The surface the binder covers is the active-site face of thioredoxin: an exposed tryptophan, the cysteine-containing turn beside it, the start of the helix that follows, and two neighboring loops. Thioredoxin uses the two cysteines in this turn to reduce disulfide bonds in other proteins. The binder is an antibody variable-domain pair, with a heavy chain (HC) and a light chain (LC).

All the structures and binding outcomes below are computed by a structure prediction model, not measured. Whether any of these designs really binds is unknown.

Target, thioredoxin: MNESTASVKHIAQGEFPVEVTQAAGPSAVDFYATWCGPCRVLSPMLDKLAEPLAGKIKFFKVNVDESPALAQNFQIQAIPTVLLFKDGKLVDRITGLPAEADLKARLEALAAGK

Starting binder, HC and LC: VH: EVQLVQSGAEVKKPGESLNISCKASGYTSTNDWSAWVRQLPGKGLEWMGIIDLQLSEARYSPSFQGQVTISADKSISTAYLQWRSLKASDSAVYYCARFFHTPVFRVLWGRGTLVTVSS VL: QSVLTQPPSVSGAPGQRVTISCAGSSSIIGDEVSVYWYQQLPGTAPKLLIYGNKRRASGVPDRFSGSKSGTSASLAITGLQAEDEADYYCQSIDWDDDIELVFGTGTKVTVL

This is the structural model for those sequences.
Amino acid sequence: MNESTASVKHIAQGEFPVEVTQAAGPSAVDFYATWCGPCRVLSPMLDKLAEPLAGKIKFFKVNVDESPALAQNFQIQAIPTVLLFKDGKLVDRITGLPAEADLKARLEALAAGK
Amino acid sequence: EVQLVQSGAEVKKPGESLNISCKASGYTSTNDWSAWVRQLPGKGLEWMGIIDLQLSEARYSPSFQGQVTISADKSISTAYLQWRSLKASDSAVYYCARFFHTPVFRVLWGRGTLVTVSS
Amino acid sequence: QSVLTQPPSVSGAPGQRVTISCAGSSSIIGDEVSVYWYQQLPGTAPKLLIYGNKRRASGVPDRFSGSKSGTSASLAITGLQAEDEADYYCQSIDWDDDIELVFGTGTKVTVL
Repeated sequence: MNESTASVKHIAQGEFPVEVTQAAGPSAVDFYATWCGPCRVLSPMLDKLAEPLAGKIKFFKVNVDESPALAQNFQIQAIPTVLLFKDGKLVDRITGLPAEADLKARLEALAAGK
Repeated sequence: EVQLVQSGAEVKKPGESLNISCKASGYTSTNDWSAWVRQLPGKGLEWMGIIDLQLSEARYSPSFQGQVTISADKSISTAYLQWRSLKASDSAVYYCARFFHTPVFRVLWGRGTLVTVSS
Repeated sequence: QSVLTQPPSVSGAPGQRVTISCAGSSSIIGDEVSVYWYQQLPGTAPKLLIYGNKRRASGVPDRFSGSKSGTSASLAITGLQAEDEADYYCQSIDWDDDIELVFGTGTKVTVL
């Protein structure tokens, strides 16, 4: 679970500025833990949705046990939580396990510049 | 302060139906999962099933599949355990356990519902 | 039915260390399976001690610790105290595909 997939890259505290908050363009960041049941349901859903959006959105995952300060800084109060960024700025927050259609629509909106 | 409130003790006869409940009060949360656990007199804990309150999707242990129905009403943060036809062997304490998936994992347990089924 | 086996009882004097084992097949306590530990005081509901194999729940003193290796998990209690006299249950949860959640057989801890 901590390992990157083909479409979703695992990052930690030190990588987050370069990869997300200092980067141009849209990104989606999945905050999770390996013991979190709903997180294990979201992970394959996100991998599936990320594949057709490769090159349009950068996808990352952050383990909250490994990077607790990141979770605190973004006020993560439930996991999973997916944060959507545009040009380093937080633009959307998806808390809990969403329906797949809802997650897809919000990711597509992010890719389209909304 | 968060509390799980289970419905009160029940005295029933074999063949009767029963619906018991477990409500979380004092908070709102997303992504809550609720499990039902049976404890027979003098015995250990037995998992019966679990439900995702957000999606209302229940899963059952093989021993309880088809024996009970688990449901939820997310608008009032309540999970239910239902029997169509009770047996004397169903006499037990029934606990709900509510799993809260926060960065620090939490499980709250209800105080239990005593069900007595006697002929 | 799947079984997680625990010793029926363990005992120790105040201040000593006790351990409780929890073992089963790889299908119920294998590599991808999370282990949880609960304390149940007489006449009360269970209380979470350990989640995710080794992480202490909020408010649980550091004299309680969990570990997992292969198909076996262990709860250790150091500095044993009178109030630790209770029943202890391990629980495995496999969140992948078909959720499988299994309780251990239970261990009574006696403080001598």

Residues are numbered sequentially along each chain. The parent sequence is the best design so far, and each step is compared with it. At the outset, HC H101 sits against target C36, P38 and I79, HC F105 and LC Y51 lie on target W35, and LC R55 pairs with target D65.

## Step 1: HC F105T + LC Y51F + LC R55Y

If the HC F105T + LC Y51F + LC R55Y variant were made, would it lose its grip on the target? In the parent sequence, all three residues pack against target W35, and LC R55 also forms a salt bridge with target D65.

Prediction: Yes, its grip is expected to loosen. The model does not place the three new side chains with confidence, so their contacts can't be read. One likely factor is charge, since tyrosine can't replace arginine's salt bridge, but the three substitutions can't be separated. The parent sequence is unchanged.

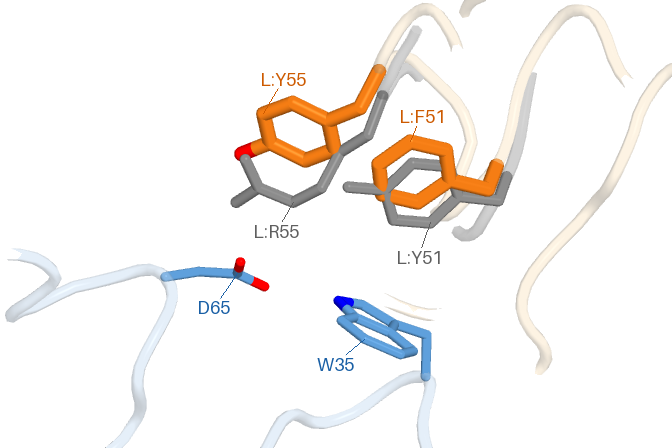
LC R55Y and LC Y51F near target W35 and D65, with the old side chains gray, the new ones orange, the target's residues blue, and the variant laid onto the earlier design's pose. Only one of the repeated predictions is pictured each time, with dashes for its possible hydrogen bonds; only those that persist from model to model count as bonds in the text.

## Step 2: LC G52L

Rank LC G52L against the parent sequence: which binds the target more strongly? LC G52 has no side chain and only just reaches target W35.

Prediction: The parent sequence is expected to bind far more strongly. The new leucine has no confidently modelled position. A plausible reason is size: a bulky side chain may crowd a spot where glycine leaves room. The substitution is dropped.

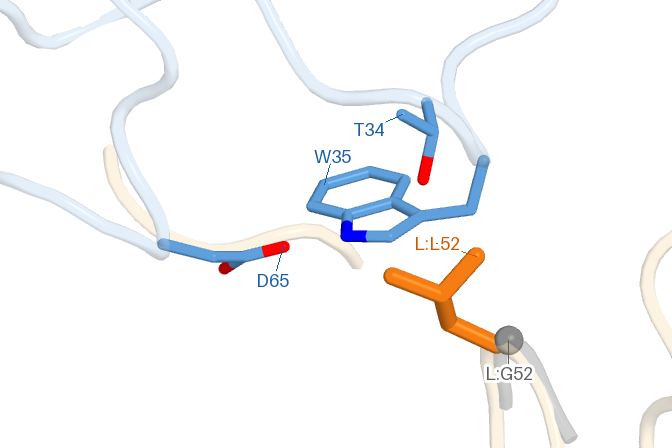
LC G52L near target T34, W35 and D65, with the variant laid onto the earlier design's pose.

## Step 3: HC S56L

Claim: the HC S56L variant and the parent sequence bind the target about equally. True or false? HC S56 lies in the second heavy-chain loop and makes no lasting contact with the target.

Prediction: False; the variant is modelled as the better binder. Yet HC L56 makes no lasting contact either, so the contacts don't explain the gain. HC S56L joins the parent sequence.

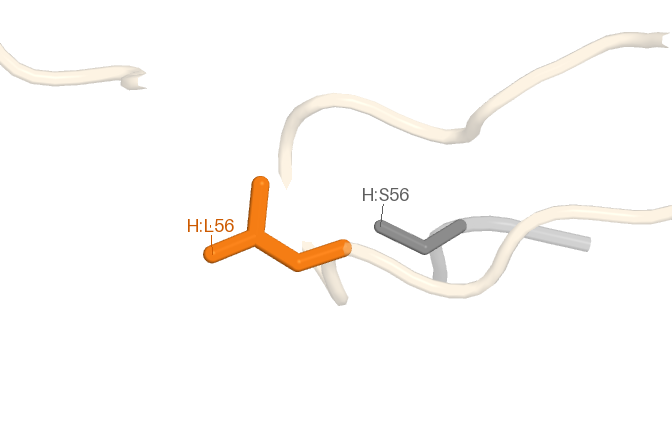
HC S56L, with no target residue close enough to be drawn.

## Step 4: HC H101F

If you have time, could you check whether HC H101F gives the target a stronger partner than the parent sequence? HC H101 packs against target C36, P38 and I79, and its backbone hydrogen-bonds with the backbone of I79.

Prediction: Yes, a much stronger partner is expected. HC F101 keeps all of those contacts, and HC Q54 gains a hydrogen bond to the backbone of target L97. The likely reason is polarity: phenylalanine is more hydrophobic than histidine, which suits the largely nonpolar surface beneath it. HC H101F joins the parent sequence.

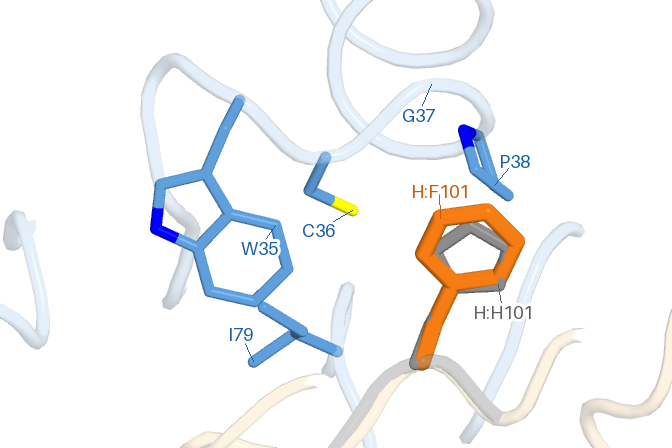
HC H101F near target W35, C36, G37, P38 and I79.

## Step 5: HC F105P

Is the HC F105P variant a stronger or weaker binder than the parent sequence? HC F105 packs its aromatic ring on target W35.

Prediction: Weaker, as modelled. HC P105 still rests on target W35, and LC R55 now packs there too. However, HC Q54 and HC L55 lose their contacts with target L97, and LC Y36 loses its hydrogen bond to the backbone of W35. These losses around the substitution may account for the drop. HC F105 stays.

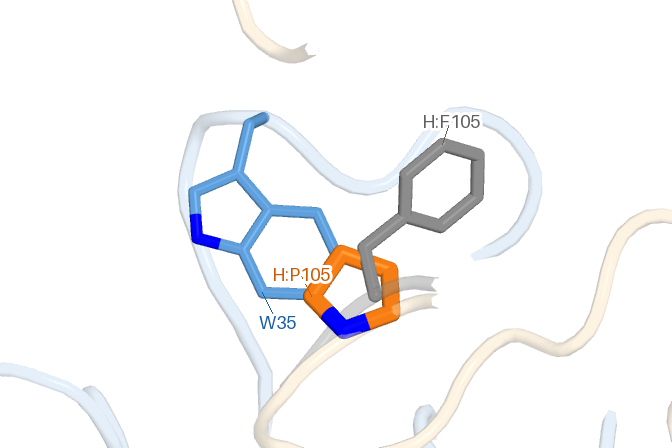
HC F105P near target W35.

## Step 6: HC F105P + LC S34G

Following HC F105P + LC S34G, how does the binder compare with the parent sequence in its binding to the target? HC F105 packs on target W35, while LC S34 lightly touches target T34 and W35.

Prediction: It is expected to bind better. HC P105 stays on target W35, and the backbone of LC G34 hydrogen-bonds with target T34. HC W33 now reaches target G37, and HC F101 reaches W35 and G37, though HC F101 gives up I79 and HC N31 gives up G96. Because HC F105P alone did worse in Step 5, the gain seems to depend on the glycine, perhaps because it has no side chain to hold the backbones apart. LC S34G was not tried alone. Both substitutions join the parent sequence.

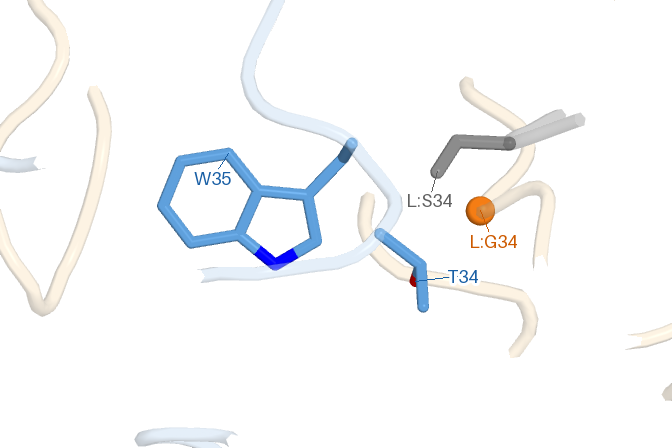
LC S34G near target T34 and W35, with the old binder laid onto the new pose.

## Step 7: LC E32D + LC G34T

If the LC E32D + LC G34T variant were made, would it lose its grip on the target? LC E32 lightly touches target Y32, T34 and R40, and the backbone of LC G34 hydrogen-bonds with target T34.

Prediction: Yes, its grip is expected to loosen greatly. LC D32 gains a salt bridge and a backbone hydrogen bond with target R40, but LC T34 only grazes target W35 and the glycine's hydrogen bonds disappear. HC F101 also loses W35, and HC W33 loses G37. It may be that the added side chain at LC 34 costs more than the new salt bridge returns. Neither substitution is kept.

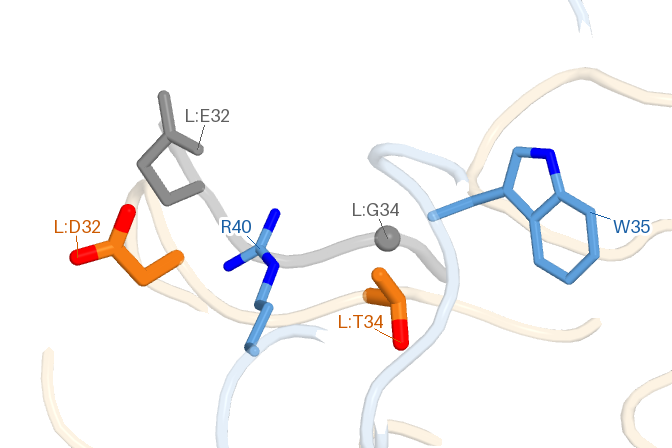
LC E32D and LC G34T near target W35 and R40, with the old binder laid onto the new pose.

## Step 8: HC P105H + LC Y36L

Rank HC P105H + LC Y36L against the parent sequence: which binds the target more strongly? HC P105 packs on target W35. LC Y36 packs there too, and its side chain hydrogen-bonds to the backbone of W35.

Prediction: The parent sequence is expected to bind more strongly. HC H105 still covers target W35, but LC L36 makes no lasting contact, and the hydrogen bonds from LC G34 to target T34 are gone. A new salt bridge from LC D96 to target R40 doesn't make up the difference. Leucine's side chain can't form hydrogen bonds, which probably contributes, although the two substitutions arrive together. Both are dropped.

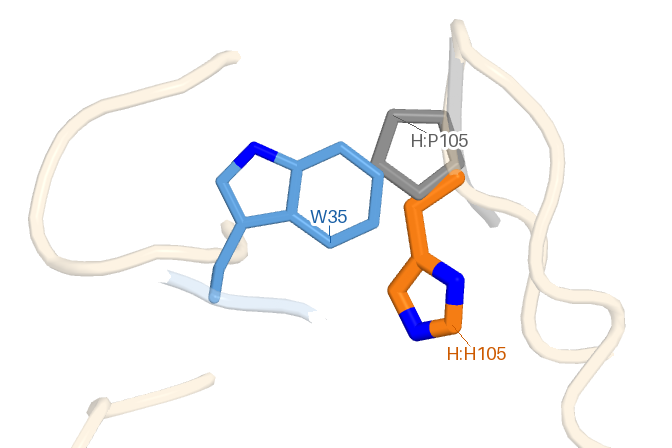
HC P105H near target W35.

## Step 9: HC R59A + LC G52Y

Claim: the HC R59A + LC G52Y variant and the parent sequence bind the target about equally. True or false? HC R59 barely reaches target V41, and LC G52 barely reaches W35.

Prediction: False; the variant is modelled as far worse. HC A59 has no lasting contact. LC Y52 packs on target T34 and W35, yet HC F101 loses W35, HC W33 loses G37, and LC G34 loses one of its hydrogen bonds with T34. As in Step 2, bulk at LC 52 may be the difficulty, with HC R59A a possible contributor. The parent sequence is unchanged.

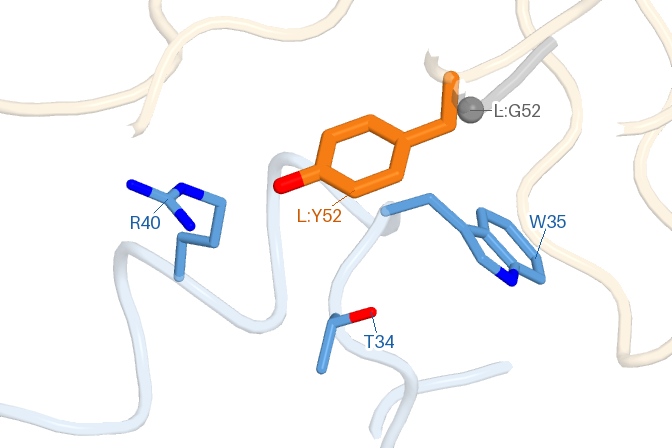
LC G52Y near target T34, W35 and R40, with the old binder laid onto the new pose.

## Step 10: LC E32D + LC I99Y

If you have time, could you check whether LC E32D + LC I99Y gives the target a stronger partner than the parent sequence? LC E32 lightly touches target Y32, T34 and R40, and LC I99 packs on V41.

Prediction: No, an equivalent partner is expected. The backbone of LC D32 hydrogen-bonds to target R40, and LC Y99 still packs on V41. Aspartate keeps glutamate's negative charge and tyrosine keeps the V41 contact, which fits the level result. Neither substitution is carried forward.

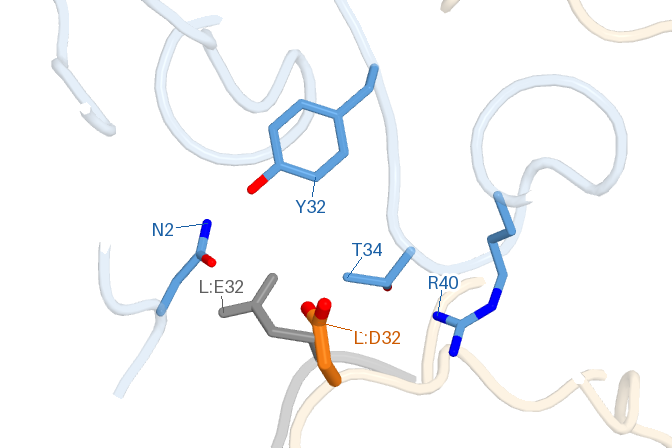
LC E32D near target N2, Y32, T34 and R40.

## Step 11: HC P103L

Is the HC P103L variant a stronger or weaker binder than the parent sequence? HC P103 packs on target I76 and Q77.

Prediction: Neither; it is modelled as about on par. HC L103 packs on target V64 and I76, and its backbone hydrogen-bonds with the backbone of Q77. Those extra contacts bring no predicted gain, a reminder that contact and strength don't always move together. HC P103 stays.

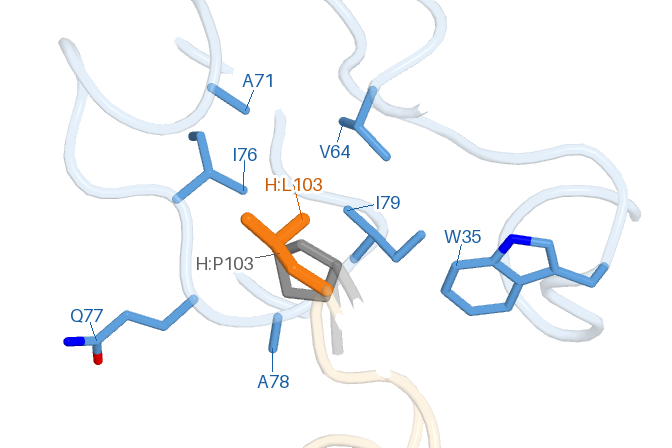
HC P103L near target W35, V64, A71, I76, Q77, A78 and I79.

## Step 12: HC P103L + LC D31E + LC I93F

Following HC P103L + LC D31E + LC I93F, how does the binder compare with the parent sequence in its binding to the target? HC P103 packs on target I76 and Q77, LC D31 has no lasting contact, and LC I93 lightly touches W35, C36, G37 and R40.

Prediction: It is expected to bind better. HC L103 makes the same contacts as in Step 11. LC F93 packs on target G37 and its backbone hydrogen-bonds to R40, while LC E31 still touches nothing lasting. Since HC P103L alone is about level, the gain appears to need one or both light-chain substitutions; phenylalanine's larger nonpolar surface is a plausible source. All three join the parent sequence.

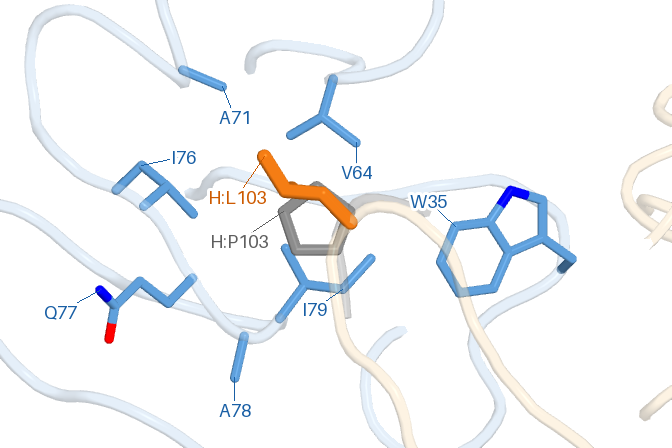
HC P103L near target W35, V64, A71, I76, Q77, A78 and I79.

## Step 13: HC P105N

If the HC P105N variant were made, would it lose its grip on the target? HC P105 packs on target W35.

Prediction: Yes, its grip is expected to loosen greatly. HC N105 still packs on target W35, but LC R55 loses its packing on D65 and its hydrogen bond to that residue's backbone, and LC G34 loses one hydrogen bond to T34. Asparagine's polar side chain is probably a poorer match for tryptophan's broad nonpolar face. HC P105 stays.

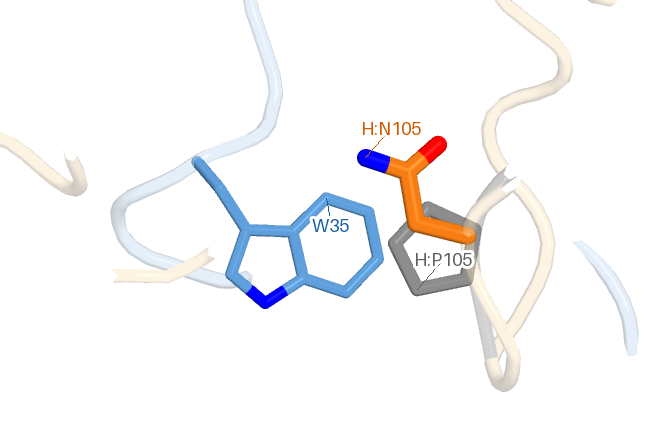
HC P105N near target W35.

## Step 14: HC W33I + LC Y36L

Rank HC W33I + LC Y36L against the parent sequence: which binds the target more strongly? HC W33 packs on target G37, P38 and V41. LC Y36 packs on W35, and its side chain hydrogen-bonds to the W35 backbone.

Prediction: The parent sequence is expected to bind far more strongly. HC I33 keeps only target P38, and LC L36 just brushes W35. Isoleucine is much smaller than tryptophan and leucine can't replace tyrosine's hydrogen bond, so both changes may contribute. Neither is kept.

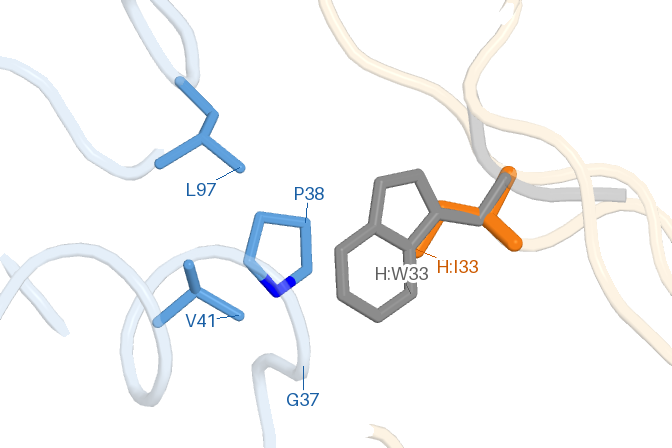
HC W33I near target G37, P38, V41 and L97.

## Step 15: HC Q54F + HC T102I + LC W95I

Claim: the HC Q54F + HC T102I + LC W95I variant and the parent sequence bind the target about equally. True or false? The side chain of HC Q54 hydrogen-bonds to the backbone of target L97, HC T102 lightly touches W35, Q77 and A78, and LC W95 packs on R40, V41 and P44.

Prediction: False; the variant is modelled as worse. HC F54 barely meets target L97, HC I102 packs on Q77 and A78, and LC I95 keeps R40 and V41 but not P44. Phenylalanine can't supply glutamine's side-chain hydrogen bond, a likely part of the loss, though the three effects can't be separated. All three are dropped.

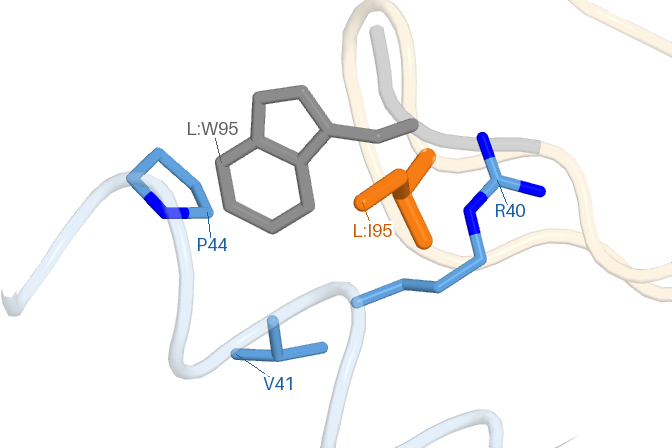
LC W95I near target R40, V41 and P44.

## Step 16: LC W95Q

If you have time, could you check whether LC W95Q gives the target a stronger partner than the parent sequence? LC W95 packs on target R40, V41 and P44.

Prediction: No, an equivalent partner is expected. LC Q95 keeps only target R40, yet the modelled strength holds. The lost contacts with V41 and P44 therefore seem to matter little here. LC W95 stays.

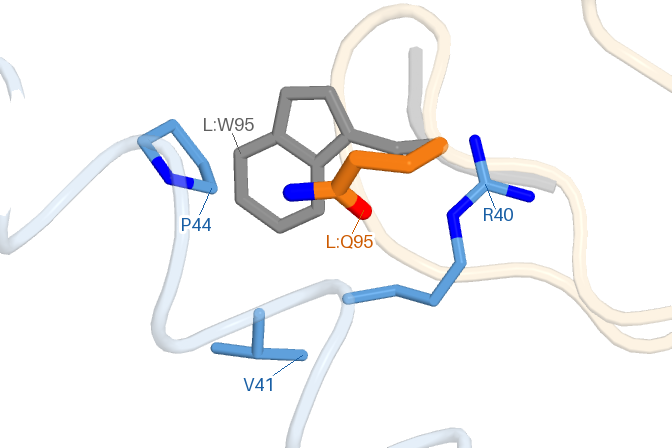
LC W95Q near target R40, V41 and P44.

## What this target wants from a binder

The best design overall is the parent sequence set in Step 12. It carries HC S56L, H101F, P103L and F105P with LC D31E, S34G and I93F, and is predicted to bind far more strongly than the starting binder.

Final binder, HC and LC: VH: EVQLVQSGAEVKKPGESLNISCKASGYTSTNDWSAWVRQLPGKGLEWMGIIDLQLLEARYSPSFQGQVTISADKSISTAYLQWRSLKASDSAVYYCARFFFTLVPRVLWGRGTLVTVSS VL: QSVLTQPPSVSGAPGQRVTISCAGSSSIIGEEVGVYWYQQLPGTAPKLLIYGNKRRASGVPDRFSGSKSGTSASLAITGLQAEDEADYYCQSFDWDDDIELVFGTGTKVTVL

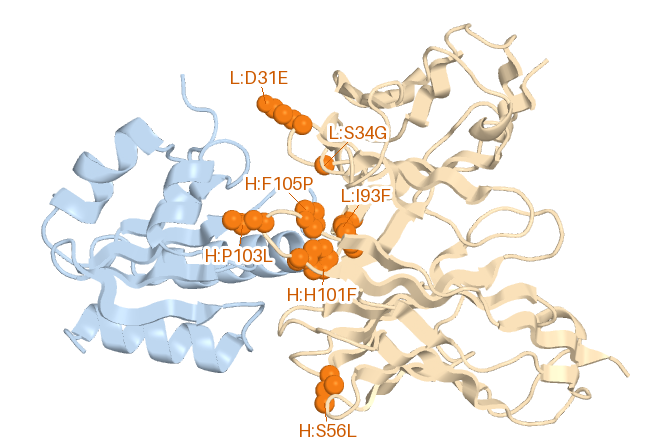
The whole final complex, with the target pale blue, the binder pale orange, and the side chains that differ from the start shown as orange spheres.

The predictions favor a nonpolar center with polar contacts around it. At HC 101, phenylalanine is clearly favored over histidine against target C36, G37 and P38. HC 33 appears to want a broad aromatic residue, though its replacement was tried only alongside LC Y36L.

Around target W35, the choices depend on one another. HC P105 is favored when LC 34 is glycine, but not when it is serine, and asparagine at HC 105 is best avoided. LC 34 is best left as glycine, whose backbone can meet target T34. LC Y36 looks worth keeping for its hydrogen bond, since both variants without it fare worse, each with a second substitution. LC 52 should stay small: leucine alone is strongly disfavored, and tyrosine fares badly in a pair.

At the edges, a positive charge at LC 55 suits target D65, and glutamine at HC 54 suits the backbone of L97, though both were tested only in groups. LC F93 is promising but not isolated from LC D31E. Other positions look tolerant: HC 103 accepts proline or leucine, LC 95 accepts tryptophan or glutamine, and LC E32D with I99Y changes little. HC S56L helps without touching the target, so a useful substitution need not sit at the interface.